# Fitting a nanobody to a helical protein surface

The target, a PH domain-containing protein from Caenorhabditis elegans, presents a mostly helical site where nonpolar and aromatic side chains lie among charged ones. A binder must cover the greasy surface without stranding polar groups that would otherwise bond to water. Every structure and binding effect described here is computed rather than measured.

Target sequence: MLTFEFNNKESRFADLGEARDWLEKLEEEIALIMGMQEHCSRPTLTPKESAKNKAVVNYSAATLATLQRKKSEFEIFLKNAEDTLATVSSP

Starting nanobody: QVQLVESGGGLVQPGGRLRLSCAASGFTFSSYAMQWYRQSPGTERELVAAITAWFGLADYGDSVKGRFTISRDNAKTTVYLEMNSLKPEDTATYYCSAFHKGKTYWGRGTQVTVSS

A model of the two together, with the target as the first chain:
């Protein structure tokens, strides 16, 4: 049983496959937020659109930073779990 | 077709509470970031709360932090806004919004009025 804390919640994984699937979802969410940030940063927007998009860009930047930090933490967690299981599984 | 239908607005006294719902259909709900905006006459539309698609990371406008909670139920394809300790300045039309891959969809809005 592998466990990882994210957003004040504990995630539990039965095996490395479940943990890798979770990482894939995290990467999908990062891509979604990066797309939102890119969409709202276009240079041809009107002043009114620019004001509205600025709030979305600020939200997106904070959310993206959180997700990317947690991805880095999870990658370390996953590598440690892989190394541990490799040591135990050796004949 | 894509639809976002807000409900739960109404008239409430200061200090009261309301729960807004936004029922979504016509798209893969679990892939969309969801938001609540509000707008009063003569003002620009303001981001109130946002929640990410998969992990449910929430963020809030400074004026509503600690009083409002956004949540989502992907099985019911619904996003919620729990509003507590309501103030007259919270009076606005509240809009549900969904974003994915450069596409933004908007609901028609629900009116919230906080008055004595």
């Amino acid at each position: 049983m592998l466990t990882f804390e994210f957003n004040n919640k504990e995630s539990r994984f039965a095996d490395l496959g479940e943990a890798r699937d979770w990482l894939e979802k995290l990467e999908e969410e990062i891509a979604l937020i990066m797309g939102m940030q890119e969409h709202c940063s276009r240079p041809t927007l009107t002043p009114k659109e620019s004001a509205k998009n600025k709030a979305v860009v600020n939200y997106s930047a904070a959310t993206l930073a959180t997700l990317q930090r947690k991805k880095s933490e999870f990658e370390i967690f996953l590598k440690n779990a892989e190394d541990t299981l490799a040591t135990v599984s050796s004949p | 077709q894509v639809q976002l239908v807000e409900s739960g607005g109404g008239l409430v006294q200061p200090g009261g509470r309301l729960r807004l719902s936004c029922a979504a259909s016509g798209f893969t709900f679990s892939s969309y970031a969801m938001q609540w905006y509000r707008q009063s006459p003569g003002t620009e539309r303001e981001l109130v709360a946002a929640i990410t698609a998969w992990f449910g990371l929430a963020d809030y406008g400074d004026s509503v932090k600690g009083r409002f909670t956004i949540s989502r139920d992907n099985a019911k394809t619904t996003v919620y806004l729990e509003m507590n300790s309501l103030k007259p300045e919270d009076t606005a039309t509240y809009y549900c919004s969904a974003f994915h891959k450069g596409k933004t969809y908007w609901g028609r809005g629900t009116q919230v009025t906080v008055s004595s």

Numbering is sequential along each chain, with no antibody scheme. Initially, the binder's CDR2 loop lies around target E29, CDR3 reaches target L32 through H39, and framework L47 touches target A55 and Y59. Each variant carries one swap in the binder and is compared with the reference, the best design so far.

## F99->T

For the F99->T variant, predicted affinity falls sharply. In the reference, this CDR3 phenylalanine rests against target L32, G35, M36 and H39. With threonine, no reliable binding arrangement emerges. Glycine leaves a shallow hollow on a helix, which a flat ring can plausibly cover better than a short, polar side chain.

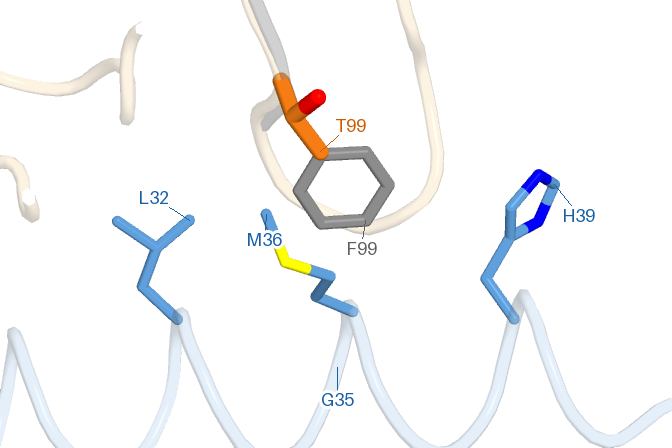
F99->T laid onto the reference pose near target L32, G35, M36 and H39, with the old side chain gray, the new one orange and target residues blue. In every panel, a dashed line is a polar contact in that particular model; the description keeps to bonds found in a majority of the models.

## T52->I

With T52->I, the binder is expected to bind about as well as before. The CDR2 threonine hydrogen-bonds to target E29 and touches both E29 and I33. Isoleucine keeps the packing but loses the bond, while binder W54 gains contact with E29. Added packing may offset the missing hydroxyl. The reference stays.

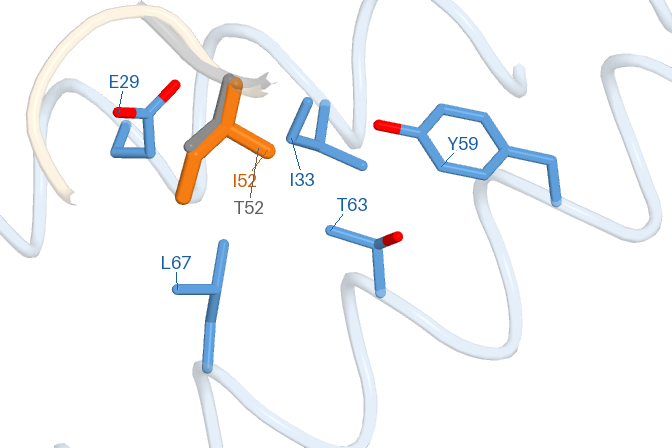
T52->I with target E29, I33 and Y59.

## A53->G

The model suggests that A53->G leaves affinity higher than before. Either residue bonds to target E29 through the CDR2 backbone. Elsewhere, binder E44 gains a salt bridge to target K48 and contact with K52, binder L47 reaches target V56, and binder H100 leaves target L32. Removing the methyl may let the loop settle more comfortably. This variant becomes the reference.

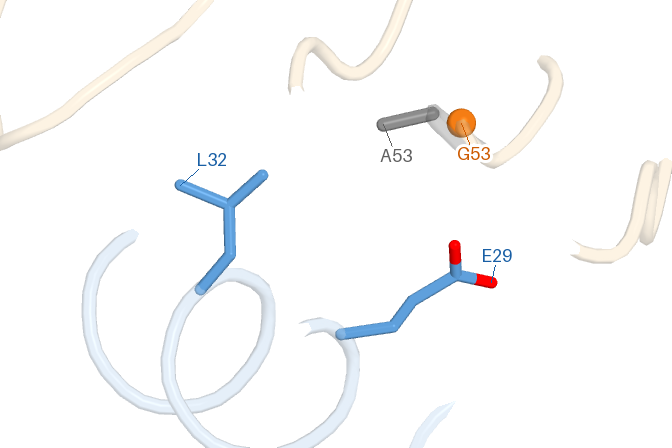
A53->G with target E29 and L32.

## F99->I

The F99->I variant's predicted affinity decreases steeply. The ring's fit against target L32, G35, M36 and H39 gives way to an uncertain placement. Isoleucine is nonpolar, so greasiness alone appears insufficient without phenylalanine's flat face.

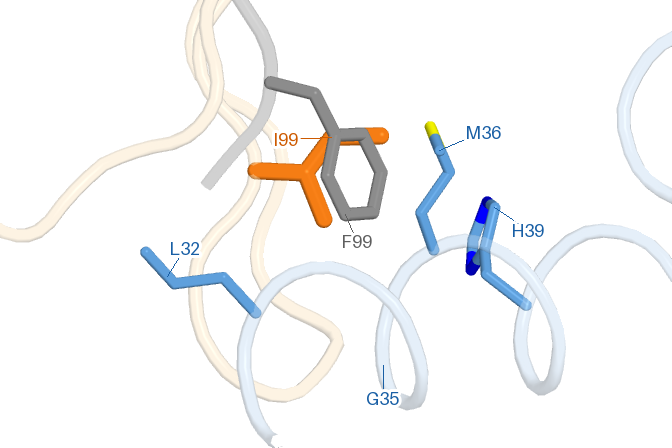
F99->I with target L32, G35, M36 and H39.

## F99->R

The F99->R variant is predicted to be a much weaker binder than the reference, again without a trustworthy complex. Arginine has ample reach, but brings charge and flexibility to the largely nonpolar patch around target M36. Length is apparently no substitute for the ring, and F99 stays.

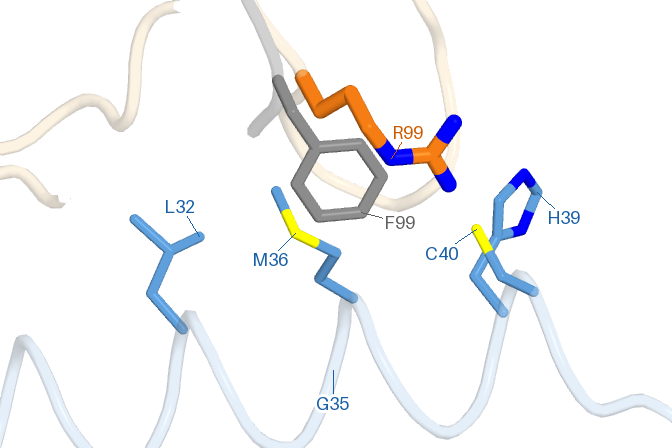
F99->R laid onto the reference pose near target L32, G35, M36 and H39.

## G53->K

Computed affinity drops far below the reference for G53->K. Glycine's backbone bonds to target E29, whereas the lysine variant cannot be placed with confidence. A positive charge might seem to suit a glutamate, but the position probably lacks room for a long side chain.

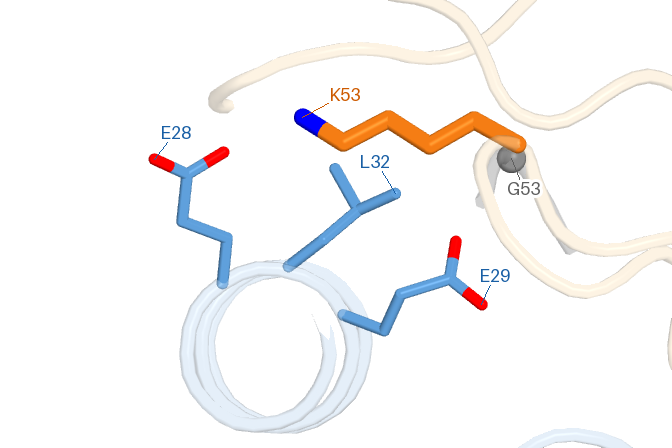
G53->K with target E28, E29 and L32.

## F55->V

As for F55->V, the modelled binder ends up binding worse. This CDR2 ring nestles among target F6, W22, K25, L26 and E29, with backbone bonds to N7 and E29. Valine retains F6, W22, L26 and the E29 bond but gives up the rest, probably underfilling the pocket. Framework contacts also shift, and binder E44 loses its salt bridge.

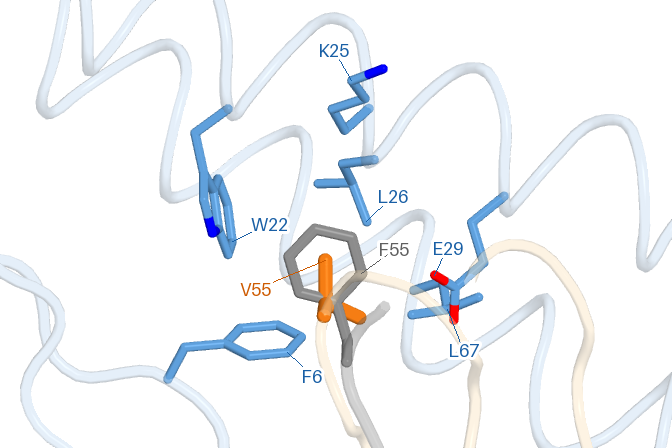
F55->V with target F6, W22, K25, L26 and E29.

## W54->R

The model puts affinity for W54->R above the reference. Like tryptophan, arginine lies against target K25 and bonds to E29 through the CDR2 backbone. It also brings like charges together at K25, which nearby target glutamates may offset. Binder A33 now touches target L32 and M36, and binder Y37 replaces E44 against target K52, while the E44 salt bridge disappears. The contacts offer no single explanation for the gain. R54 joins G53 in the reference.

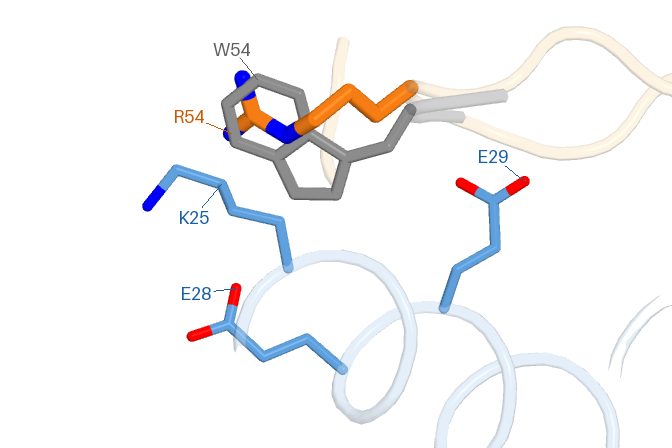
W54->R with target K25, E28 and E29.

## L57->F

Predicted affinity decreases greatly in the L57->F variant. The CDR2 leucine sits among target F6, N7, T63, T66 and L67, and phenylalanine yields no dependable pose. A larger, rigid ring may overcrowd this space.

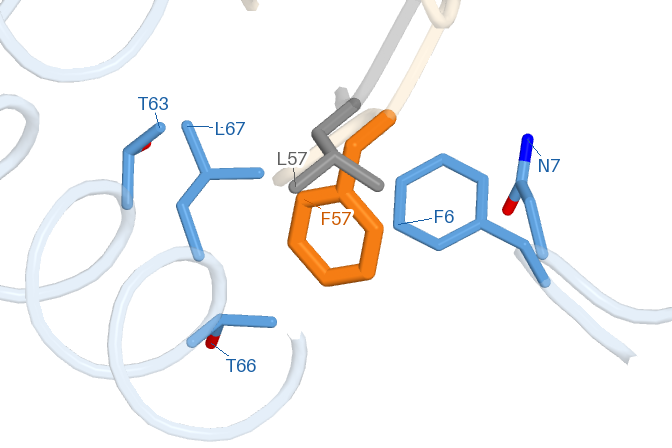
L57->F with target F6, N7, T63, T66 and L67.

## T52->S

The T52->S variant is computed to be a far stronger binder than the reference. Serine preserves the hydrogen bond to target E29 and the packing on E29 and I33. Backbone bonds to target Y59 appear from binder S52 and L57, and binder E44 forms a salt bridge with target K52 as other framework contacts recede. Threonine and isoleucine both branch next to the backbone, so shedding that branch may let the loop approach Y59. S52 is carried forward.

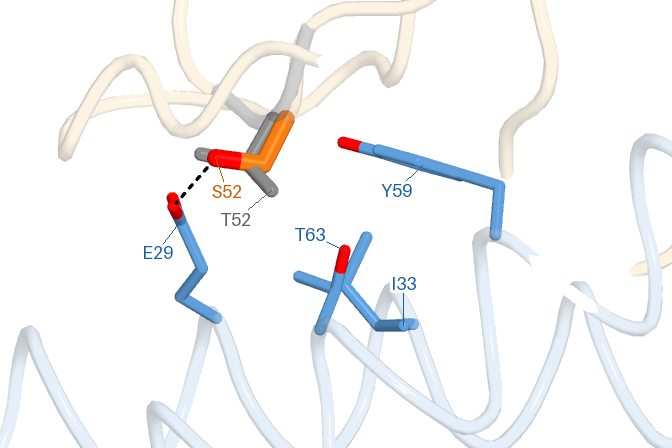
T52->S with target E29, I33 and Y59.

## I51->L

For I51->L, expected affinity falls. Both CDR2 side chains only graze target Y59, yet binder S52 loses contact with target I33, and binder E44 loses its salt bridge as framework contacts rearrange. The effect is probably indirect, through the way position 51 supports the loop.

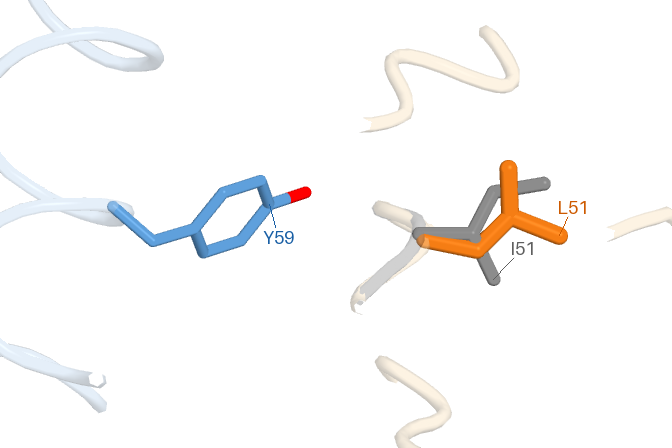
I51->L with target Y59.

## G102->N

With G102->N, predicted binding is about as good as before. This CDR3 position hydrogen-bonds to target H39 through its backbone, and asparagine does the same without adding contacts. The side chain seems to matter little, and the reference keeps glycine.

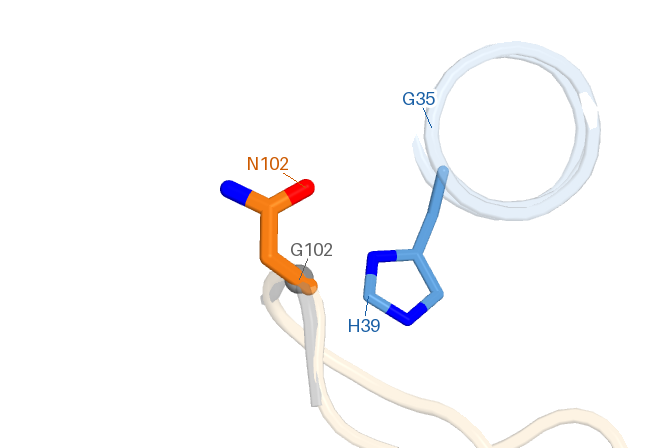
G102->N with target G35 and H39.

## A50->F

The model suggests that A50->F leaves affinity much lower than before. At the start of CDR2, alanine rests against target Y59; phenylalanine instead reaches I33, M36, S60 and T63. Binder L47 picks up Y59, but binder A33 loses target L32 and M36, and the E44 salt bridge breaks. The ring may act as a wedge, making contacts at its neighbors' expense.

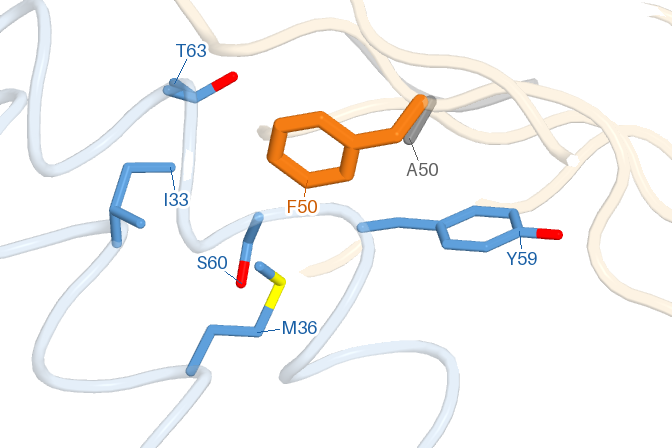
A50->F with target I33, M36, Y59, S60 and T63.

## L57->N

The L57->N variant's predicted affinity is maintained. Asparagine keeps the backbone bond to target Y59 and contact with T63, but relinquishes F6, N7 and L67. Binder F55 also loses its contact with F6 and bond to N7. Why these losses cost so little is unclear, though the position seems to tolerate polarity better than bulk. Leucine remains in the reference.

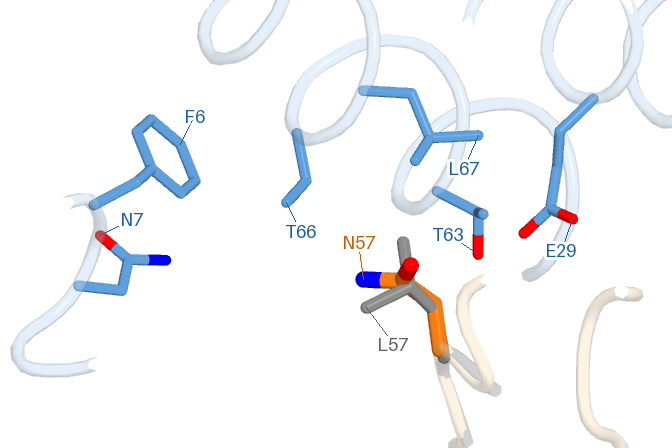
L57->N with target F6, N7, T63 and L67.

## F55->L

The F55->L variant is expected to be a far weaker binder than the reference. Replacing the ring held among target F6, W22, K25, L26 and E29 leaves no convincing complex. Leucine, like valine, lacks an aromatic face, although the contacts do not explain why its penalty is larger.

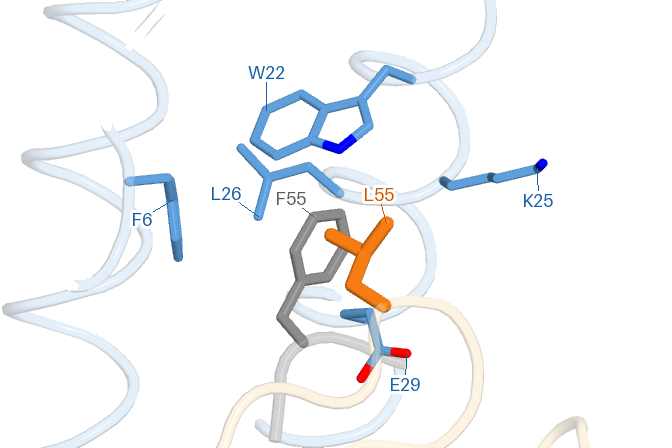
F55->L with target F6, W22, K25, L26 and E29.

## G53->E

For G53->E, computed affinity plunges. Glycine's backbone bond to target E29 gives way to an unresolved pose. Repulsion from E29 could contribute, but lysine also fares badly and even alanine trails glycine, so limited space is the more consistent inference.

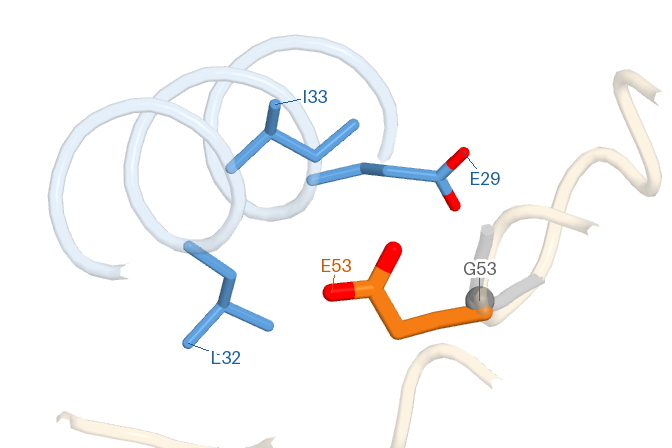
G53->E with target E29, L32 and I33.

## F55->Y

As for F55->Y, the binder is predicted to bind much worse. Tyrosine retains phenylalanine's contacts and adds hydrogen bonds to the backbone of target W22 and L26. Those bonds may not repay the cost of stripping water from a hydroxyl and fitting it into a snug, greasy pocket. The reference is unchanged.

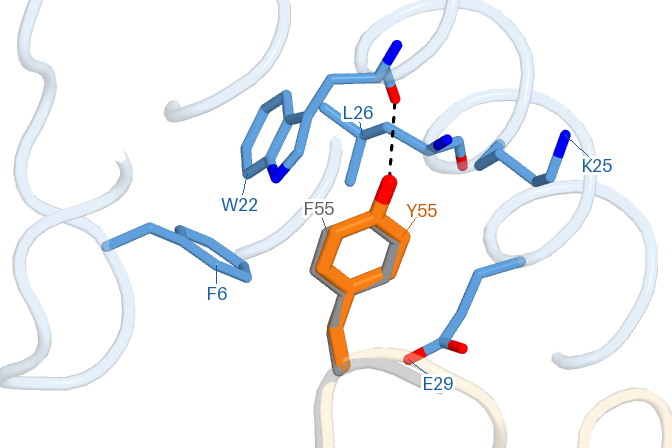
F55->Y with target F6, W22, K25, L26 and E29.

## What the target wants from a binder

The best design carries T52->S/A53->G/W54->R. It has a confidently modelled interface and is predicted to bind far better than the starting nanobody.

Final sequence: QVQLVESGGGLVQPGGRLRLSCAASGFTFSSYAMQWYRQSPGTERELVAAISGRFGLADYGDSVKGRFTISRDNAKTTVYLEMNSLKPEDTATYYCSAFHKGKTYWGRGTQVTVSS

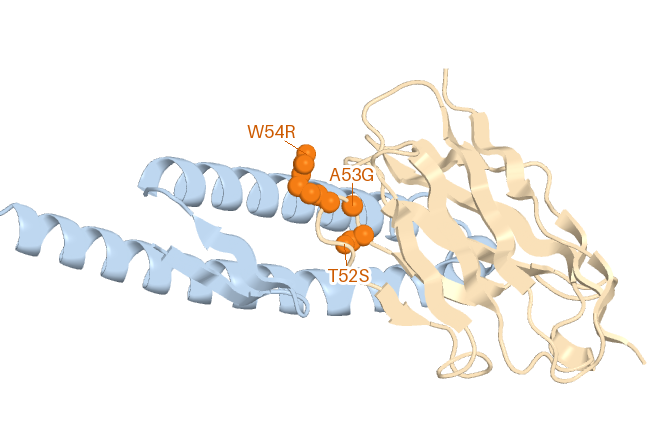
The final complex, with the target pale blue, the binder pale orange and side chains that differ from the start as orange spheres.

The predictions favor two phenylalanine anchors on the binder: F55 among target F6, W22 and L26, and F99 over target G35, M36 and H39. Every replacement tried at either position lowers predicted affinity, even tyrosine at 55.

They also favor a compact CDR2 whose backbone can bond to target E29, N7 and Y59. On the binder, that means a small A50, an unbranched S52 with its hydroxyl on target E29, and no side chain at G53. Arginine is preferred to tryptophan at 54, and isoleucine to leucine at 51, while 57 and 102 accept asparagine. The swaps to avoid are those that alter the anchor rings or add bulk at 50, 53 or 57, even when they promise extra contacts.